A helical minibinder against a C-type lysozyme inhibitor domain

The target was a C-type lysozyme inhibitor domain-containing protein from Gammaproteobacteria, or possibly one domain of it: MKHAKLFLLGAGALTLLSGCELGAGKLGVTGGDSVTYLCEQNKKVQVRYFSLSDDSLNFIKLALPDGKDYTLPQAVSASGARYTDDHEVVWWNKGKEGFVEMRDQEGEWQSLYNACKEQ

The starting design was a minibinder of 87 residues: QNFEDFEFDEEGMSDAVQAFARAIAAAYRQGNLEAVRQLLGFLVEDELEQIASRMPESVARQVARYLRREDPRLARRFLRARRAGRQ

The two are predicted to dock like this:
């Protein structure tokens, strides 16, 4: 049985694949715009939204009225954006709205900053 | 300068700290010390301790040298955190 002629076009196609290097050497943190939210009981939450420039990491700085400051990466969410350390605090955001949940000393999640609206 | 290919030991890190550790290692491998500086600057002291203490000595020296020049306050935090976490 004689083999068909080998198609060496694969070598030519490899030159076209070299264009995948864009953006790889210039990672940087982008964003940093501060957004203030007014929540129930006139509580205020301040969130700064950041991304790594290749979108491999999205995260926030969450500032709460008690003086605590959290850095929270984005986690998987079915609706809206969820930012959490998966054990102490969650910031959930959709559009101009959001809320904060925090785990208390008993390990129970409490909704401490509710119905927050972007100012 | 050579930017060695290392990975963090993620044992005992939360998912959040792991996300930052992976981003820092990736930035370092690309020779992008400015991105490393920016990412380290977002960490609170406990997180910085976990990451700084797990860097290989050669990597930590190179990072610290850059930080001393570009962000002296962060350089001091970084070295203090590294010492604390290696105890």
């Amino acid at each position: 049985m004689k083999h068909a002629k080998l198609f060496l076009l694969g070598a030519g196609a490899l030159t076209l694949l070299s264009g995948c290097e864009l953006g790889a050497g210039k990672l940087g943190v982008t964003g940093g715009d501060s957004v203030t939210y007014l929540c129930e009981q006139n509580k205020k939450v301040q969130v700064r939204y950041f991304s790594l420039s290749d979108d491999s990491l999205n995260f926030i700085k969450l500032a709460l009225p008690d003086g605590k400051d959290y850095t929270l990466p984005q986690a998987v969410s079915a609706s809206g954006a969820r930012y959490t350390d998966d054990h102490e605090v969650v910031w959930w955001n959709k559009g101009k709205e959001g809320f904060v949940e925090m785990r208390d000393q008993e390990g129970e999640w409490q909704s401490l900053y509710n119905a927050c609206k972007e100012q | 300068q050579n930017f060695e290919d290392f990975e963090f030991d993620e044992e005992g890190m939360s998912d959040a700290v792991q996300a930052f550790a992976r981003a820092i290692a990736a930035a370092y491998r690309q020779g992008n010390l400015e991105a490393v500086r920016q990412l380290l600057g977002f960490l609170v002291e406990d997180e910085l301790e976990q990451i700084a203490s797990r860097m290989p000595e050669s990597v930590a020296r190179q990072v610290a040298r850059y930080l001393r020049r570009e962000d002296p306050r962060l350089a001091r935090r970084f070295l203090r955190a590294r010492r604390a976490g290696r105890q």

The site lay across several strands of the target and their neighbouring loops. From the binder's first helix, F20 rested on target L57, F59 and T71, and A16 on target P73 and D85. The second helix ran past target L27, V29 and L52 and placed binder F42 beside target F50, F59 and K61. All structures and binding outcomes described here were computed, and none was measured in an experiment. Each round made one mutation in the best design so far and was judged against that design.

Round 1. L39Y put an aromatic ring in the binder's second helix, where leucine had packed against target L52. The variant ranked far lower and was set aside. It could not be placed reliably on the target, so the cause is uncertain, but tyrosine was probably too bulky for the space.

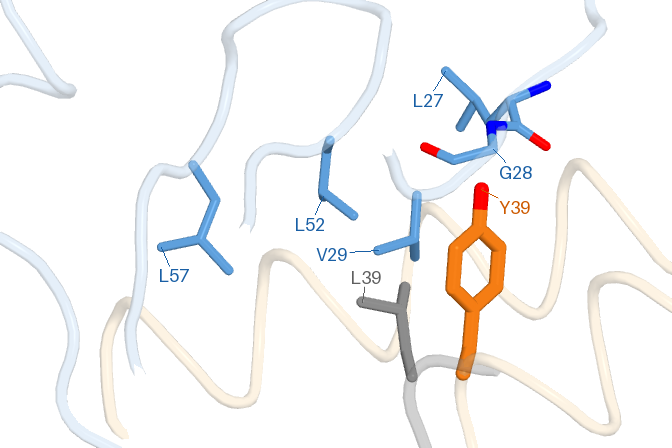
L39Y near target L27, V29, L52 and L57, with the old side chain in gray, the new one in orange and target residues in blue. Throughout, dashed lines are the polar contacts of just the one model drawn; the discussion ignores those that don't recur across predictions.

Round 2. A23L enlarged a first-helix alanine that only grazed target L52 and L57. This design was predicted to bind worse, and alanine stayed. No dependable binding geometry emerged. Although the neighbours were hydrophobic, the gap may have had room for little more than a methyl group.

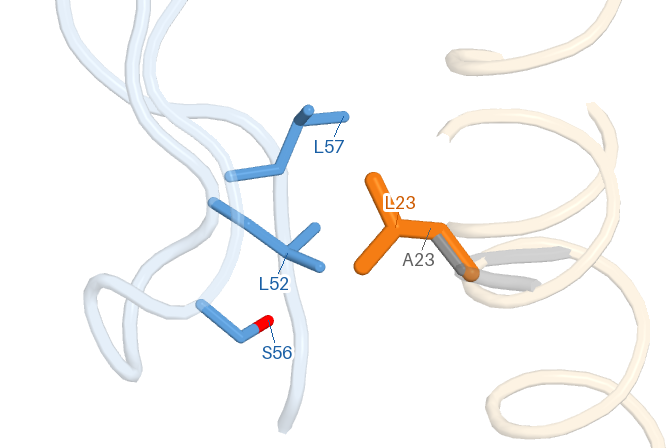
A23L overlaid on the earlier design's pose, with target L52, S56 and L57.

Round 3. A35L made the same substitution in the second helix, at an alanine resting on target L27. It ranked higher and became the best design so far. Leucine reached target G28 and L52 as well as L27, while binder L39 lost its packing on L52. Wider coverage of this nonpolar patch plausibly helped at this stage.

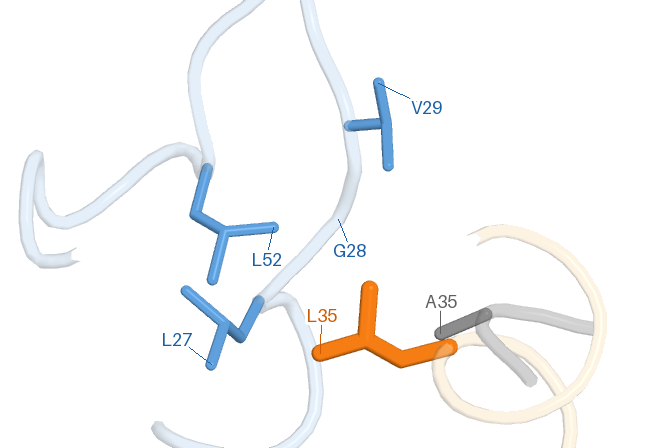
A35L beside target L27, G28, V29 and L52.

Round 4. F42N replaced a second-helix phenylalanine that lay against target V29, F50, F59 and K61 and hydrogen-bonded through its backbone to target T71. Predicted binding was worse, so phenylalanine was retained. The modelled complex was uncertain, but a small polar amide would be a poor substitute for a ring in this largely hydrophobic pocket.

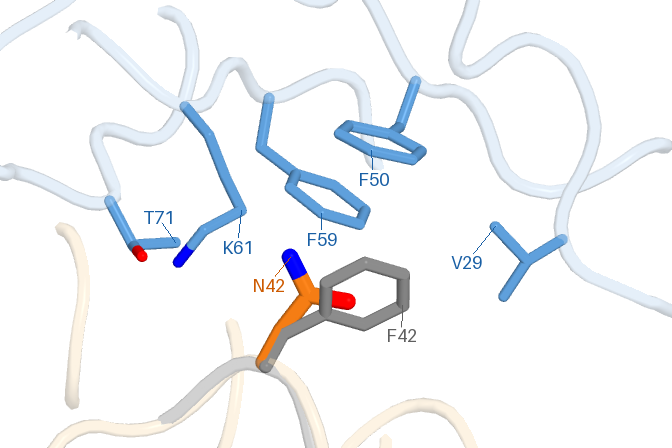
F42N superimposed on the earlier design's pose, among target V29, F50, F59, K61 and T71.

Round 5. A16S added a hydroxyl to the first-helix alanine that packed on target P73 and D85 and made a backbone hydrogen bond to target D86. The ranking hardly moved, and the mutation was not kept. Serine preserved those contacts and added a hydrogen bond to the D85 backbone, which may only have repaid the cost of removing water from the hydroxyl.

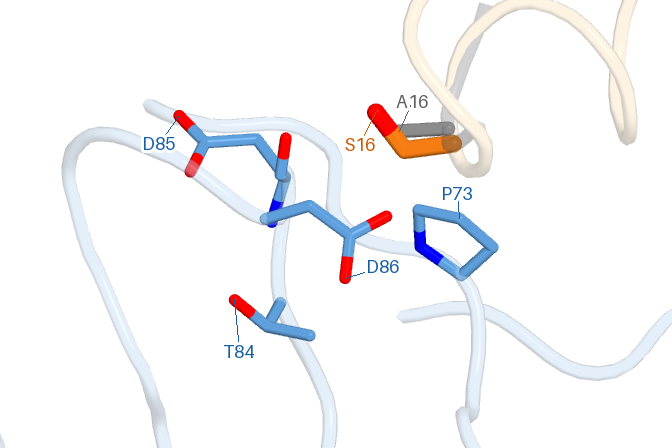
A16S with target P73, T84, D85 and D86.

Round 6. N32R changed the loop between the binder's first two helices, where asparagine hydrogen-bonded to the backbone of target L27. The arginine variant ranked lower and was dropped. Its position on the target was poorly defined. A long, flexible side chain was probably unable to reproduce the short amide's bond.

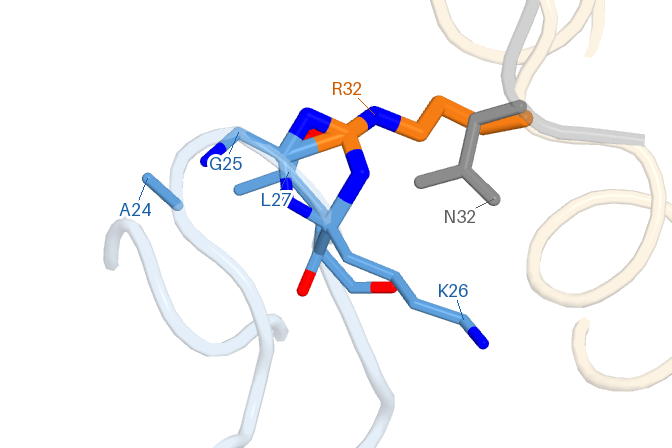
N32R next to target A24, G25, K26 and L27.

Round 7. N32Y exchanged the same asparagine, with its bond to target L27, for an aromatic residue. The design was predicted to bind worse, leaving N32 in place. Tyrosine packed against L27 but lacked the hydrogen bond, which suggests that a well-placed polar contact was worth more here than added surface.

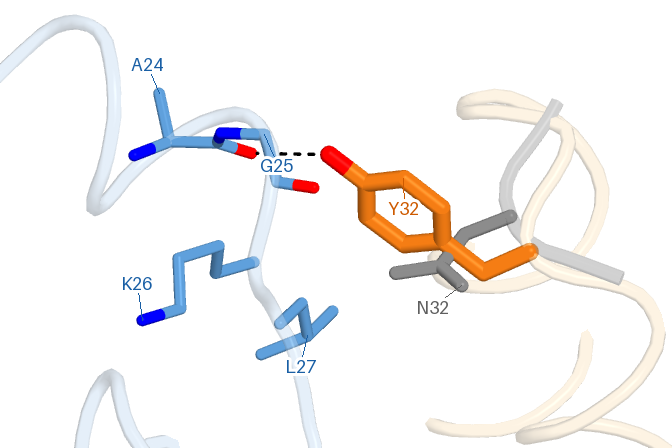
N32Y next to target A24, G25, K26 and L27.

Round 8. L35W introduced tryptophan where the binder's leucine touched target L27, G28 and L52. It ranked far lower and was discarded. The prediction settled on no trustworthy arrangement of the two proteins. The rigid double ring likely exceeded the space that had accommodated alanine and leucine.

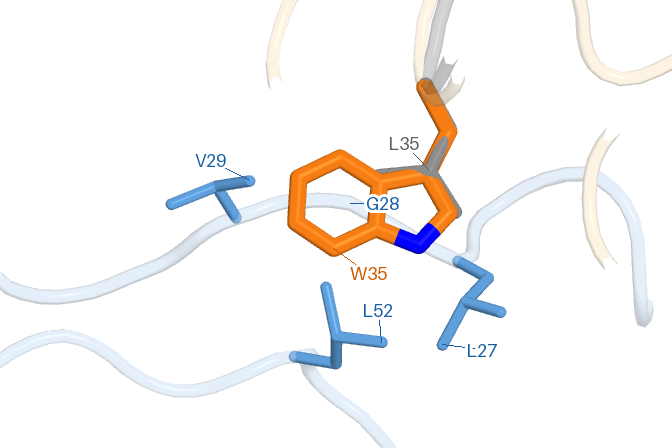
L35W overlaid on the earlier design's pose, with target L27, G28, V29 and L52.

Round 9. A16R placed a positive charge at the alanine that met target P73, D85 and D86. Binding was predicted to be far worse, and alanine remained. No reliable complex was obtained. The two target aspartates might seem to invite arginine, but this close approach of the helix apparently admitted only small residues such as alanine and serine.

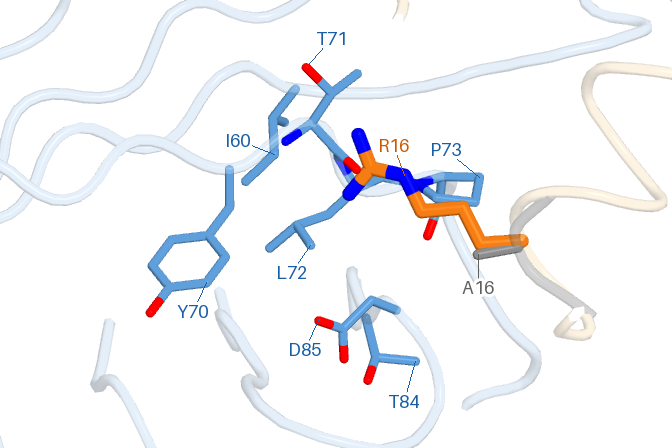
A16R superimposed on the earlier design's pose, near target Y70, T71, P73, T84 and D85.

Round 10. L39E put an acid in place of a leucine that by then made only glancing contact with target V29, L52 and L57. The variant ranked far lower and was not pursued. Its binding mode was unresolved, though burying a carboxylate among nonpolar side chains would be costly. Even a lightly contacting residue could thus be hard to replace.

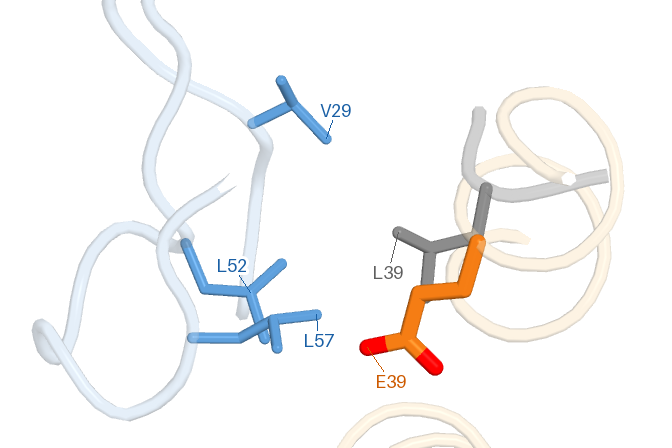
L39E facing target V29, L52 and L57.

Round 11. A19K lengthened a first-helix alanine that sat against target P73. This design was predicted to bind far better and became the best design so far. Lysine kept the P73 contact and hydrogen-bonded to the backbone of target Q74, while the backbone of binder F42 gained a bond to target K61. Lysine probably suited the position because its hydrocarbon stem could lie on the proline while its amino group reached a carbonyl.

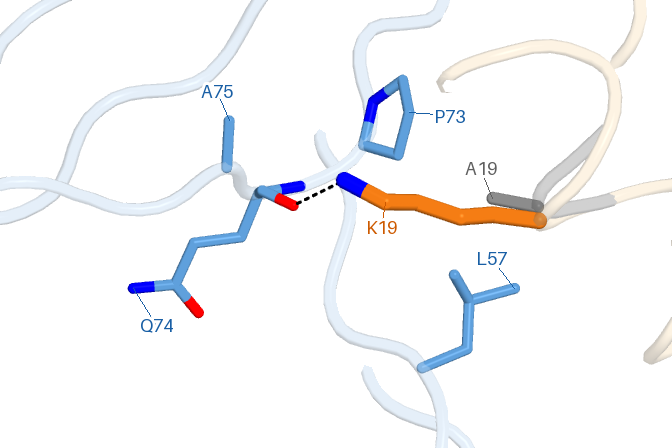
A19K with target L57, P73, Q74 and A75.

Round 12. V44Q altered the loop after the binder's second helix, where valine brushed target K61, D69, Y70 and T71. The rank was essentially unchanged, and valine was kept. Glutamine hydrogen-bonded to the backbone of target D69, but the bond between binder F42 and target K61 disappeared. The gain and the loss may have cancelled.

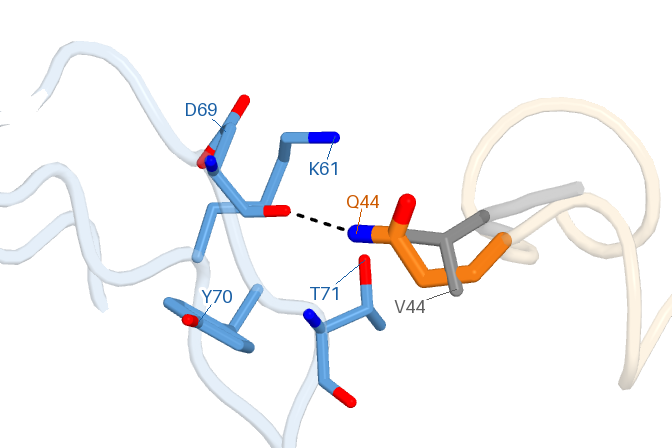
V44Q beside target K61, D69, Y70 and T71.

Round 13. A23M brought a long, flexible side chain to the alanine at the edge of target L52 and L57. It ranked far lower and was rejected. Methionine packed on both leucines, and binder Q38 gained packing and a hydrogen bond at target V29, so the contacts did not explain the result. Taken with A23L, it suggested that bulk here disturbed the seating of the helices.

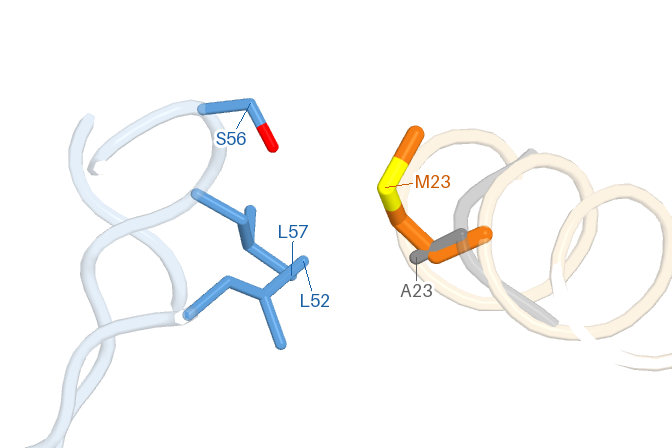
A23M with target L52, S56 and L57.

Round 14. E47Q removed the charge from a third-helix glutamate that scarcely reached target T71. The variant ranked far higher and was carried forward as the best design so far. Glutamine formed a hydrogen bond to the T71 backbone. Elsewhere, binder Q38 packed on target V29, binder L39 met target F59, and the backbone of binder D15 bonded to target D86. An amide can donate a hydrogen bond to a backbone carbonyl whereas a carboxylate cannot, a likely reason why so small a change mattered.

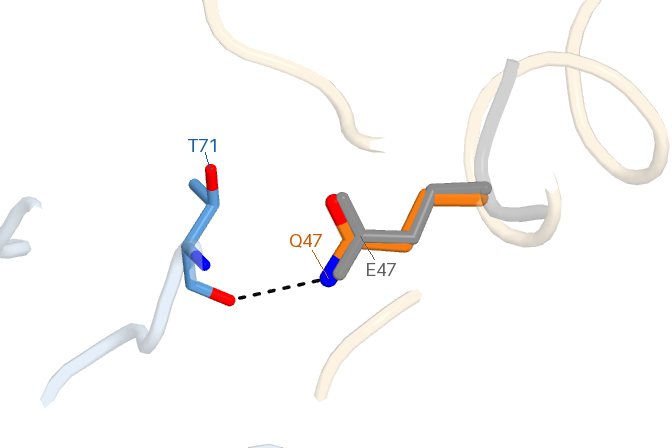
E47Q beside target T71.

Round 15. A16S was made again, now alongside binder K19 and Q47, with the alanine still contacting target P73, D85 and D86. Predicted binding stayed about the same, and serine was not adopted. It retained the old contacts and added hydrogen bonds to the D85 backbone and to D86. As before, these may simply have replaced bonds to water.

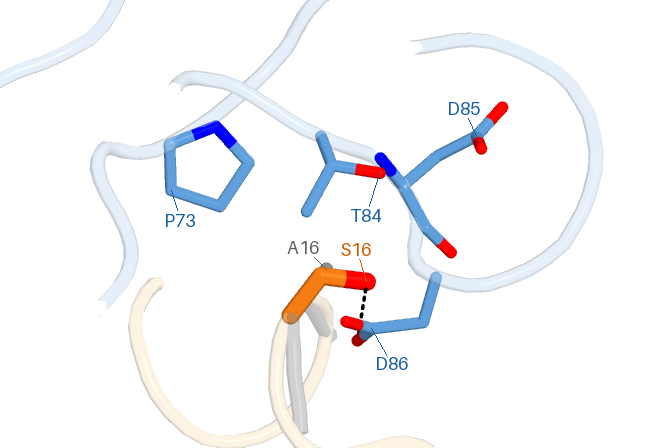
A16S among target P73, T84, D85 and D86.

Round 16. L35A restored the starting alanine where leucine covered target L27, G28 and L52. The two designs ranked about equally, so leucine stayed. Alanine only skimmed L27, but binder L39 gained packing on target V29 and L52, and binder Q38 bonded to the V29 backbone. These neighbours seem to have compensated, implying that leucine's earlier advantage depended on the rest of the design.

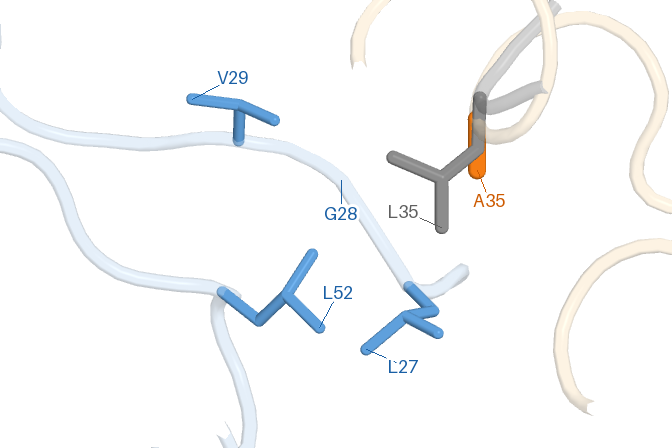
L35A near target L27, G28, V29 and L52.

Round 17. L35V substituted a shorter, branched residue for the same leucine on target L27, G28 and L52. There was no appreciable change in predicted binding, and leucine was retained. Valine packed on L27 alone while binder L39 took up the contact with L52, suggesting again that the two binder positions could share this patch.

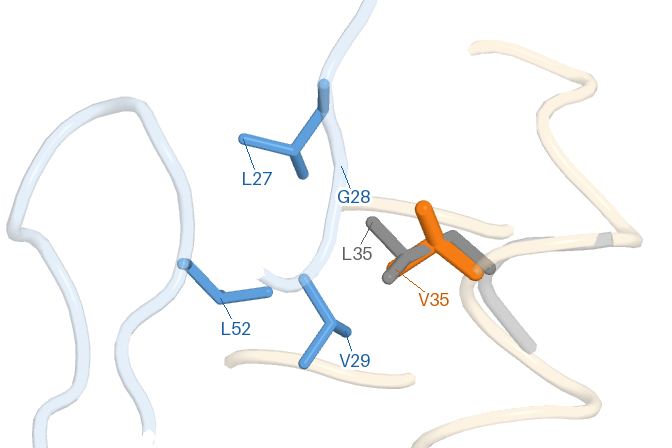
L35V near target L27, G28, V29 and L52.

The best design overall came from round 14, carried A19K, A35L and E47Q, and ranked far higher than the start, with a confidently predicted interface. Its sequence was: QNFEDFEFDEEGMSDAVQKFARAIAAAYRQGNLELVRQLLGFLVEDQLEQIASRMPESVARQVARYLRREDPRLARRFLRARRAGRQ

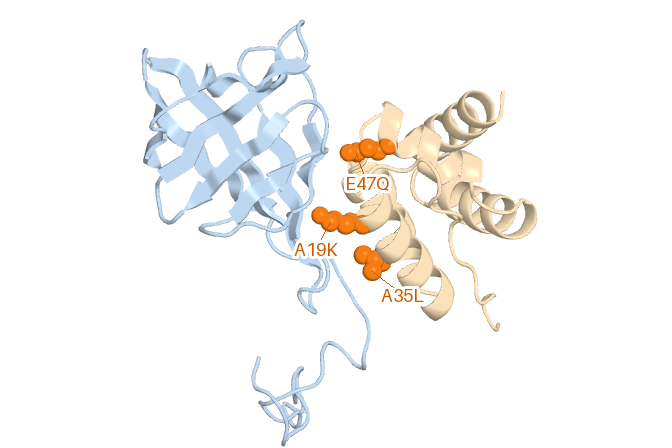
The whole final complex, with the target in pale blue, the binder in pale orange and the side chains that differ from the start as orange spheres.

Against this target, the predictions favored a hydrophobic centre bordered by hydrogen bonds to the target's backbone. Binder F42 lay among target V29, F50, F59 and K61, and binder F20, which was never varied, covered target L57, F59, T71 and P73. Leucine was preferred at binder position 39, while alanine, valine and leucine served about equally at position 35 in the final setting. Around this centre, the favored side chains could donate hydrogen bonds and had the reach to do so: binder N32 to target L27, binder K19 to target Q74 and binder Q47 to target T71. The last two brought the largest predicted gains.

The predictions also favored keeping binder position 16 small, as alanine or serine, and position 23 as alanine. They disfavored large aromatic rings at 35 and 39, acids at 39 and 47, asparagine in place of the ring at 42, and arginine or tyrosine at 32. Extra contacts alone did not ensure a higher rank, as the added hydrogen bonds at 16 and the added packing at 23 showed.